The target is an HTH arsR-type domain-containing protein from Actinomycetota.

Target sequence: MTCCRPAVRELSAEQAEAHAAVLKALADPMRLRLLSHLAAQDCAAVCSCDLVDRLGISQPTVSHHIKRLVDAGLVTREKRGRWAHYTVVPEAFAPLREVLSFG

Starting nanobody, numbered sequentially along the chain: DVQLVESGGGLVQAGGSLRLSCAASGFTVSKNTMYWGRQAPGKGREWVSGIQPRGGMTYYASSVKGRFTISRDNAKNTLYLQMNNLKPEDTALYYCATNAPDENKGGQPTLYWGQGTQVTVSS

A model of the two together, with the target as the first chain:
């Protein structure tokens, strides 16, 4: 039995840089809470007002954290009428899951 | 005025290939995450593939991995999806999409997508 067998080949410097950028976008307790809340809504769009109420943070703080997630390609932002709606992109996590798959 | 125009769809036999194109204007393809998505008749929209601006790192839905390849041509500001070994379940309207800064919204990234191009795979 092989104790540590990653699913992917050794990363290039460029690949490591790309994965690190995604990990940095996730490395914040508030962003993890935001992401988990979005995921708990069955990928339904969530308005920014709900995030303010749920997490007890200001609207500018929500916007700041969401922008980090959108810039990393993990969440999309779409205006529907007067409200911004946010949705998780599950497939964007696949490369990270592969890199972190030890076994 | 972000604009995405898809082309290259059509009718193809199972096992065949198609190459979709997405001509982009109003933003730089190489500087933004680009996506392909699809919507089959009677089903919800799903993400198919994505390509990141840095390093060109790519990802795919498990249902298409190994058969589809996303790429871009920075000189033409164009995104591509090469679809090989097509199956009837790949039948869908295919869209390209991006999160690009919306200058009319203070530069906030906003999801834009095109009108779509139809891919039909006959058995």
């Amino acid at each position: 039995m092989t104790c540590c067998r990653p699913a992917v080949r050794e990363l290039s410097a460029e690949q490591a840089e790309a994965h690190a950028a995604v990990l940095k976008a996730l490395a914040d307790p508030m962003r993890l809470r935001l992401l988990s809340h979005l995921a708990a809504q069955d990928c339904a769009a969530v308005c920014s007002c709900d995030l303010v109420d749920r997490l007890g943070i200001s609207q500018p703080t929500v916007s700041h954290h969401i922008k980090r997630l959108v810039d990393a390609g993990l969440v999309t932002r779409e205006k529907r009428g007067r409200w911004a709606h946010y949705t998780v992109v599950p497939e964007a996590f696949a490369p990270l899951r592969e890199v972190l798959s030890f076994g | 005025d972000v604009q995405l125009v898809e082309s290259g769809g059509g009718l193809v036999q199972a096992g065949g290939s198609l190459r979709l194109s997405c001509a982009a204007s109003g933003f730089t393809v190489s500087k933004n995450t680009m996506y392909w998505g699809r919507q089959a008749p009677g089903k919800g929209r799903e993400w198919v593939s994505g390509i990141q601006p840095r390093g060109g790192m790519t990802y795919y839905a498990s249902s298409v991995k190994g058969r589809f390849t996303i790429s871009r041509d920075n000189a033409k500001n164009t995104l591509y999806l090469q679809m090989n070994n097509l199956k009837p379940e790949d039948t869908a309207l295919y869209y390209c999409a991006t999160n690009a800064p919306d200058e009319n919204k203070g530069g906030q990234p906003t999801l834009y997508w095109g009108q779509g191009t139809q891919v039909t795979v006959s058995s």

All structures and binding effects described here are computed predictions, and none has been measured.

The first trial makes the substitution Y59K in the binder's CDR2, where Tyr59 rests against Glu91, Ala92 and Pro95 on a target helix. The predicted effect on affinity is detrimental. The variant cannot be placed reliably, so its contacts are unknown. Lysine might seem a natural partner for the target's Glu91, but a thin, flexible chain probably covers this patch less well than an aromatic ring. Tyr59 stays.

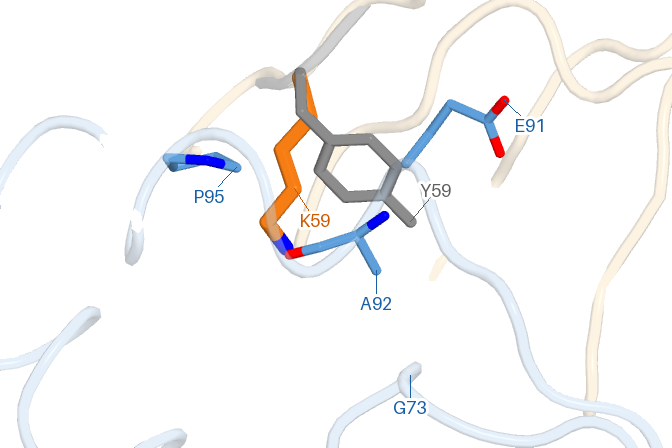
Y59K overlaid on the earlier pose, with the old side chain gray, the new one orange, and target residues Glu91, Ala92 and Pro95 blue. Dashes in these pictures mark polar contacts in a single prediction; the text counts only contacts that most of the models share.

Next comes T33N in CDR1, replacing a threonine that lies against the target's loop residue Gly73. Binding is predicted to improve relative to the starting design. Asn33 keeps that contact and adds a hydrogen bond to the backbone of the target's Asp71, probably because its amide reaches farther than the threonine hydroxyl. Elsewhere, binder Asn99 gains a hydrogen bond to the backbone of target Arg77, and binder Met57 leaves target Ala18. This variant becomes the best design so far.

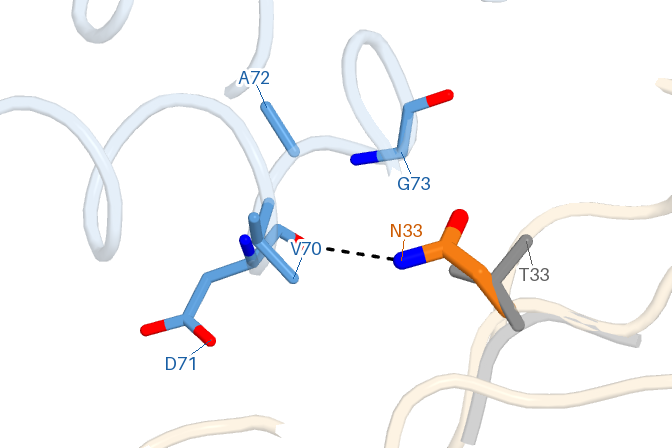
T33N beside target residues Val70, Asp71, Ala72 and Gly73.

L111H changes a CDR3 leucine that touches the target's Thr76 and Glu78 and shares a backbone-to-backbone hydrogen bond with Arg77 between them. The expected change in binding is a decrease. No dependable pose emerges, but a polar imidazole is plausibly a poor replacement for a hydrophobic side chain lying across this strand. Leu111 is retained.

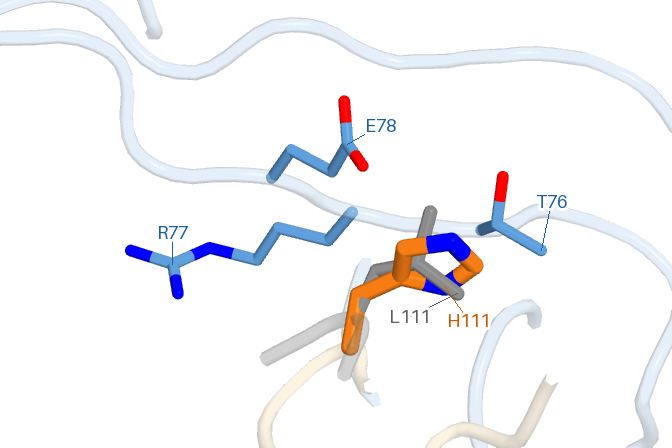
L111H with target residues Thr76, Arg77 and Glu78.

Also in CDR3, N99S replaces an asparagine that contacts the target's Val70 and Thr76 and hydrogen-bonds to the backbone of its Arg77. Relative to the best design so far, N99S strengthens the modelled association. Ser99 only grazes Val70 and Thr76. Binder Thr110 gains a hydrogen bond to target Arg77, while binder Tyr35 and Pro109 lose theirs to target Gly73 and Arg77, and binder Met57 trades target Gln15 for Ala18. These contacts do not clearly explain the gain; a smaller residue may relieve crowding. Ser99 is carried forward.

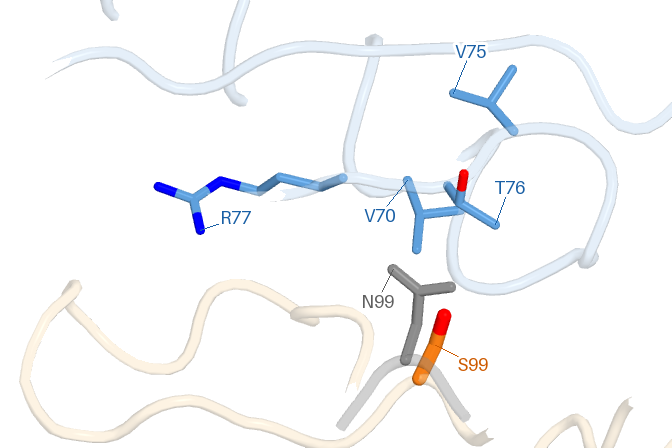
N99S near target residues Val70, Thr76 and Arg77.

S99V puts valine in place of that serine, with its light touch on the target's Val70 and Thr76. The variant's predicted grip on the target loosens sharply, and no trustworthy pose is found. Valine branches close to the backbone and has no polar group on its side chain. Since serine also outperforms asparagine, the position seems to suit something both small and polar. Ser99 stays.

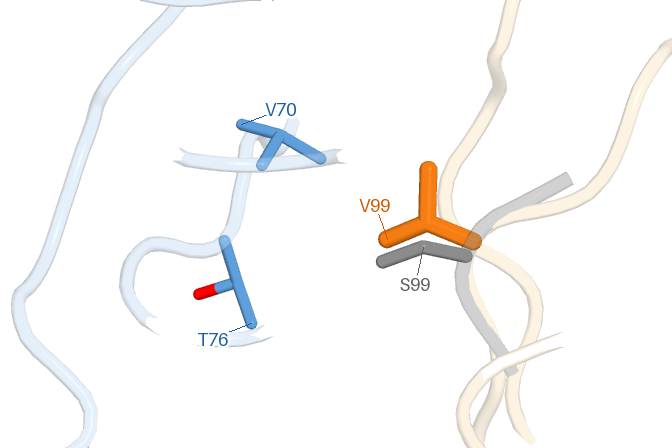
S99V superimposed on the earlier pose, next to target residues Val70 and Thr76.

In CDR2, M57I alters a methionine that lies against Ala18, His19 and Pro95, all in target helices. The prediction places it above the best design so far. Ile57 keeps His19 and Pro95 as partners and gives up Ala18, so added contact is not the explanation. A shorter, stiffer hydrophobic side chain may lose less freedom on binding than methionine does. Ile57 joins Asn33 and Ser99 in the design.

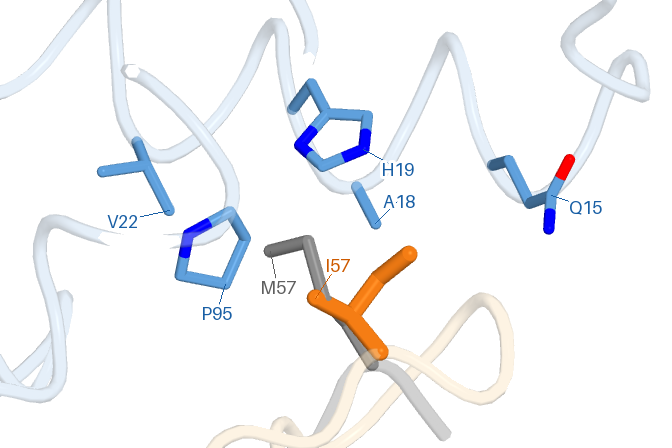
M57I among target residues Ala18, His19, Val22 and Pro95.

The next trial combines N33R and L111H. The binder's Asn33 engages the target's Asp71 backbone and Gly73, while its Leu111 lies along the target strand from Thr76 to Glu78. The computed effect on affinity is strongly detrimental. Neither new residue can be located with confidence. L111H is already unfavorable alone, and the larger drop suggests that a long, charged arginine adds a penalty, though N33R is not tested by itself. Neither substitution is kept.

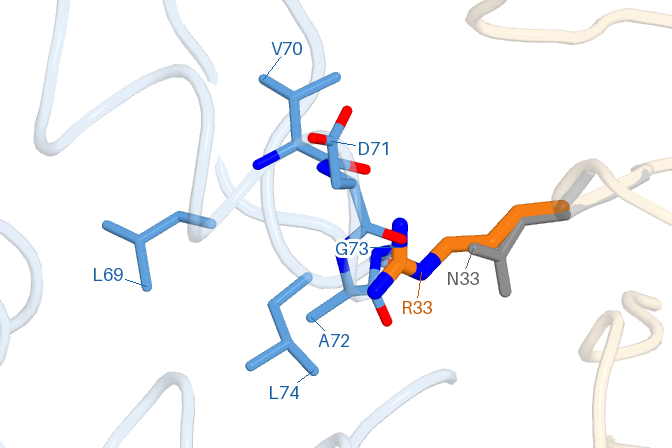
N33R laid onto the earlier pose, with target residues Val70, Asp71, Ala72 and Gly73.

N33K exchanges the same asparagine, hydrogen-bonded to the target's Asp71 backbone and touching its Gly73, for lysine. Predicted binding is greatly weakened relative to the best design so far. Yet Lys33 keeps the hydrogen bond and contacts the target's Asp71, Ala72 and Gly73. Farther away, the hydrogen bond from binder Trp113 to target Glu78 gives way to simple packing. The contacts hardly account for so large a loss; one possibility is the cost of pulling a charged group out of water into a confined site. Asn33 remains.

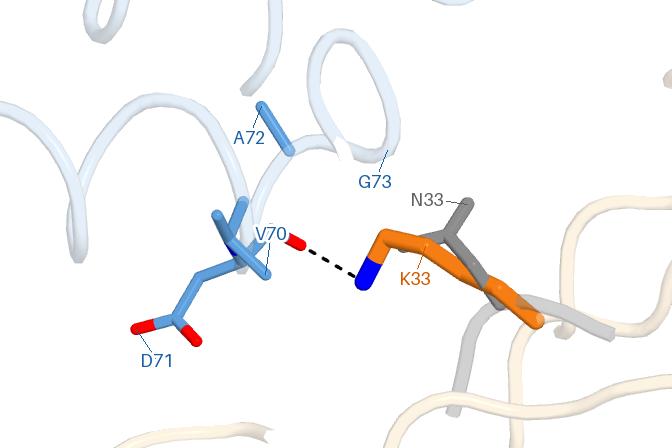
N33K alongside target residues Asp71, Ala72 and Gly73.

N33L tries a side chain of similar size to Asn33 at its contact with the target's Asp71 and Gly73. The expected change in binding is a large decrease. Leu33 still touches Gly73, but its side chain cannot hydrogen-bond. A new salt bridge from binder Arg45 to target Glu78 and a contact from binder Tyr59 to target Val89 do not compensate. Taken with the threonine and lysine results, this suggests that the site prefers a compact, neutral donor able to reach the target backbone. The design keeps Asn33.

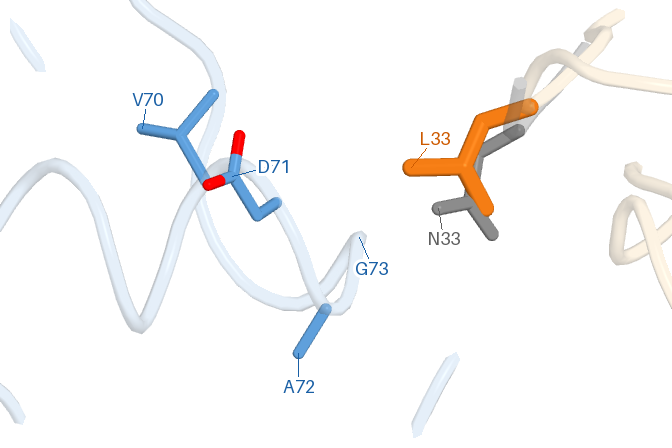
N33L facing target residues Val70, Asp71 and Gly73.

P109K replaces a CDR3 proline that sits against Lys67 and Val70 on a target helix. The modelled grip neither tightens nor loosens appreciably. Lys109 merely brushes the target's Val70, Asp71 and Arg77, with no salt bridge to the aspartate. The proline's packing therefore appears to contribute little, but with no gain from the change, Pro109 stays.

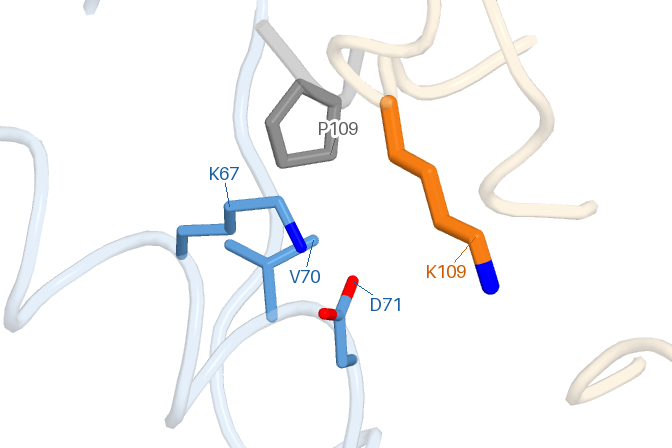
P109K with target residues Lys67, Val70 and Asp71.

I57L and Y59R come together in CDR2. The binder's Ile57 touches target His19 and Pro95, and its Tyr59 covers target Glu91, Ala92 and Pro95. The prediction places the pair far below the best design so far, with no reliable pose. Losing the aromatic ring to a positive side chain echoes Y59K, but leucine's different branching could also matter, and the two effects cannot be separated. Both substitutions are dropped.

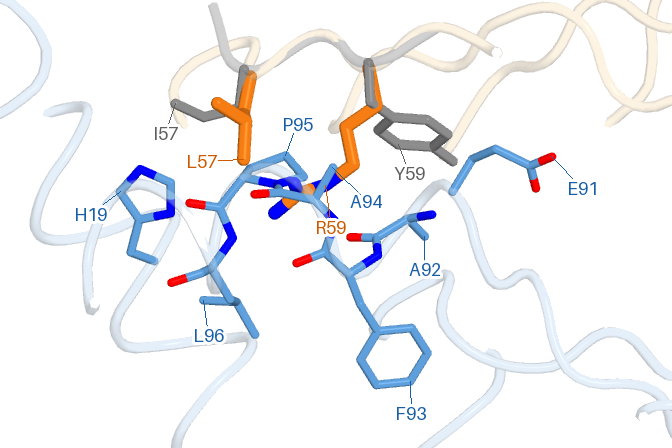
Y59R and I57L overlaid on the earlier pose, near target residues His19, Glu91, Ala92 and Pro95.

Q108H changes a CDR3 glutamine that leans on the target's Arg77. Essentially no effect on affinity is expected. His108 makes only glancing contact with the target's Ser63 and Arg77, while target Glu78 gains a salt bridge from binder Arg45 and packing from binder Trp113. Either these shifts offset one another or the glutamine contributes little. Gln108 is retained.

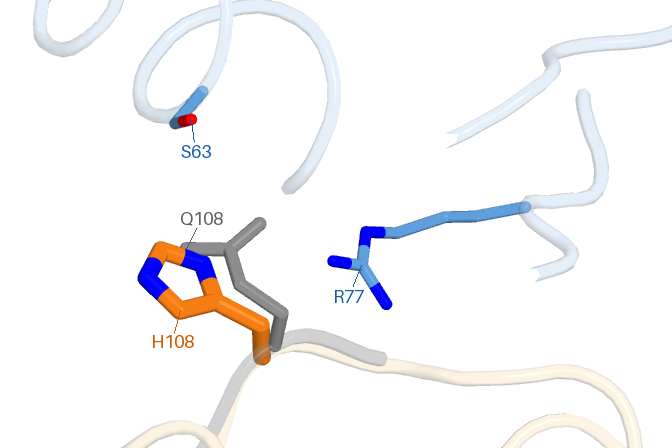
Q108H beside target residues Ser63 and Arg77.

Q108G and P109I alter adjacent binder residues, Gln108 against the target's Arg77 and Pro109 against its Lys67 and Val70. Predicted binding is about unchanged relative to the best design so far. Gly108 has no persistent contact, whereas Ile109 preserves the proline's packing and adds a hydrogen bond from its backbone to Arg77. The binder also loses the Asp102 salt bridge to target Lys79 and the Thr110 hydrogen bond to target Arg77. This stretch of loop seems able to trade contacts at little cost. Neither change is adopted.

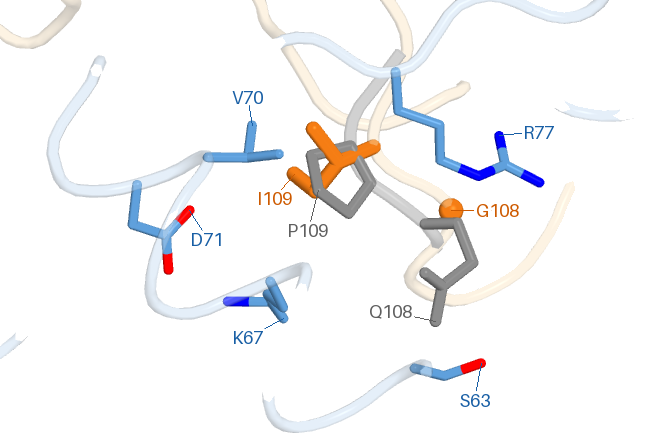
P109I and Q108G with target residues Ser63, Lys67, Val70 and Arg77.

I57V trims one carbon from the isoleucine that meets the target's His19 and Pro95. The computed change in binding is negligible. Val57 reaches both of the same partners, which supports the idea that a compact hydrophobic residue branched near the backbone is enough here. Ile57 stays.

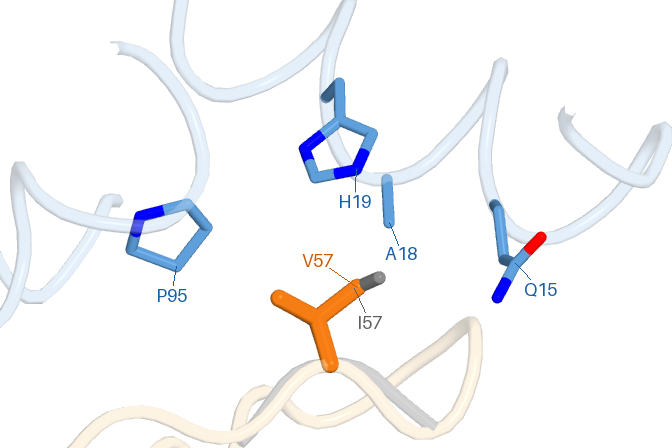
I57V near target residues Ala18, His19 and Pro95.

K105D and T110E are made together in CDR3. The binder's Lys105 lies against the target's Lys79, and its Thr110 hydrogen-bonds to the target's Arg77. Relative to the best design so far, the pair strengthens the predicted association. Asp105 forms salt bridges with both Arg77 and Lys79. Glu110 also pairs with Arg77, touches target Glu78 and hydrogen-bonds to the Lys79 backbone. Binder Pro109 shifts from target Lys67 to Arg77, and binder Asp102 loses its salt bridge to Lys79. The likely reason for the gain is charge complementarity, as acidic groups now face the strand's basic side chains where lysine previously met lysine. Neither substitution can be credited alone, and both are carried forward.

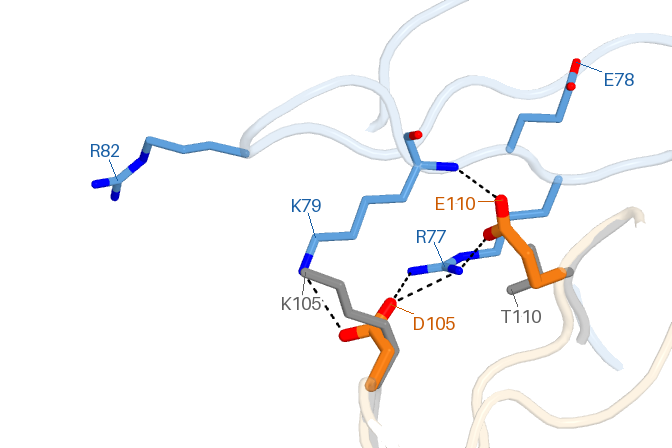
T110E and K105D with target residues Arg77, Glu78, Lys79 and Arg82.

G55A and Y59P both fall in CDR2, where the Gly55 backbone hydrogen-bonds to the target's Glu14 and Tyr59 rests on the target's Glu91, Ala92 and Pro95. The variant's modelled grip loosens greatly. Ala55 only skims target Glu14 and Ala18, although Pro59 keeps the tyrosine's partners. Other contacts rearrange, with binder Asn33 leaving target Gly73 and binder Gln52 bonding to the backbone of target Ala72. Proline offers less surface than tyrosine and may strain the backbone, but this trial alone cannot assign the loss. The pair is discarded.

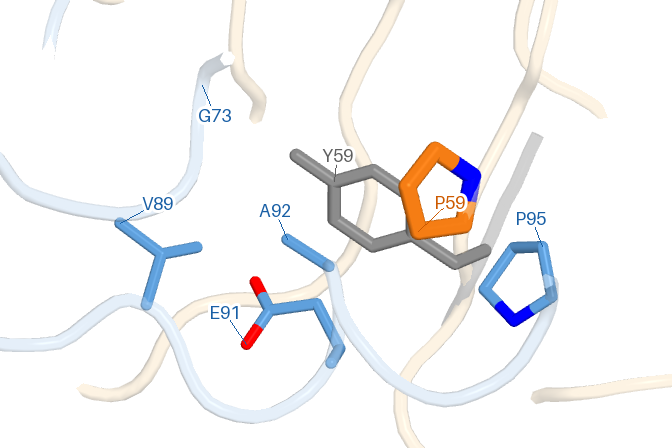
Y59P among target residues Val89, Glu91, Ala92 and Pro95.

G55A is then tried alone, adding a methyl group to the glycine whose backbone bonds to the target's Glu14. The prediction places it about level with the best design so far. Ala55 contacts Glu14 without the hydrogen bond, and binder Ala61 picks up a contact with target Glu91. Because alanine is tolerated, Y59P is the probable main cause of the preceding loss. Gly55 remains.

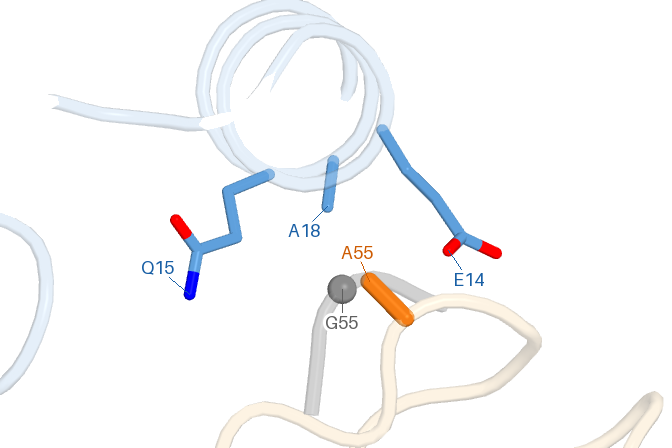
G55A next to target residues Glu14, Gln15 and Ala18.

Q108W puts tryptophan in place of the CDR3 glutamine that touches the target's Arg77. The predicted effect on affinity is detrimental. Trp108 spreads over the target's Ser63, Lys67 and Arg77, while binder Pro109 moves its packing from Arg77 to Lys67. As histidine is tolerated here, and so is glycine alongside P109I, the bulky indole may be pushing the loop out of its preferred position despite the broader contact. Gln108 stays.

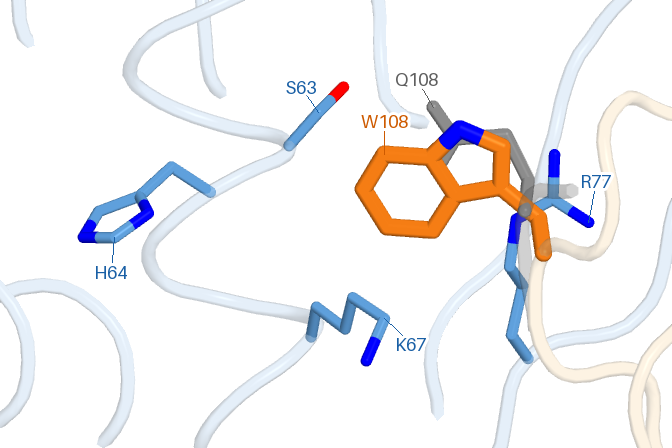
Q108W with target residues Ser63, His64, Lys67 and Arg77.

The best design overall carries T33N, M57I, N99S, K105D and T110E. It is predicted to bind far better than the starting nanobody, and its interface is modelled with confidence.

Final sequence: DVQLVESGGGLVQAGGSLRLSCAASGFTVSKNNMYWGRQAPGKGREWVSGIQPRGGITYYASSVKGRFTISRDNAKNTLYLQMNNLKPEDTALYYCATSAPDENDGGQPELYWGQGTQVTVSS

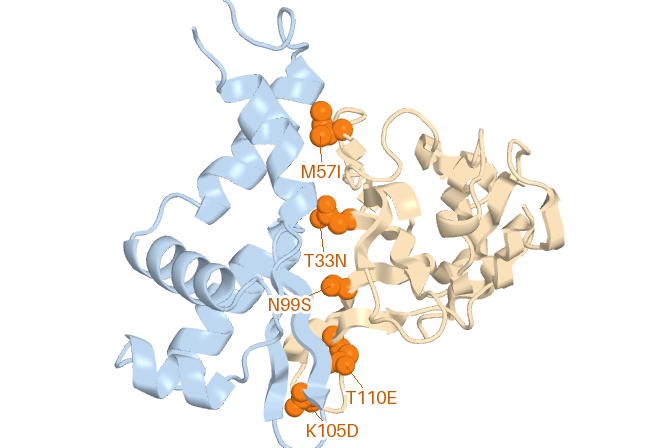
The whole final complex, with the target pale blue, the binder pale orange, and side chains that differ from the start as orange spheres.

The predictions favor a binder whose CDR3 meets the target strand from Thr76 to Lys79 with both negative charge and hydrophobic packing. The binder's Asp105 and Glu110, tested only as a pair, complement the target's Arg77 and Lys79, while its Leu111 lies across the strand and pairs with the backbone. Binder position 99 does best with a small, polar serine, and position 33 with a neutral asparagine that reaches the backbone of target Asp71.

Against the target helices, the predictions favor the binder's aromatic Tyr59 and a compact isoleucine or valine at position 57. The binder's Tyr35 and Trp47 on target Val89, its Lys65 paired with target Glu98 and its Trp113 bonded to target Glu78 also support the modelled interface, though none is varied. Binder positions 55, 108 and 109 accept some changes without benefit.

The changes to avoid in the binder, by these predictions, are lysine, leucine and probably arginine at 33, loss of the aromatic ring at 59, valine at 99, tryptophan at 108 and histidine at 111. Throughout, a side chain's size, polarity and charge are better guides to predicted affinity than how much of the target it touches.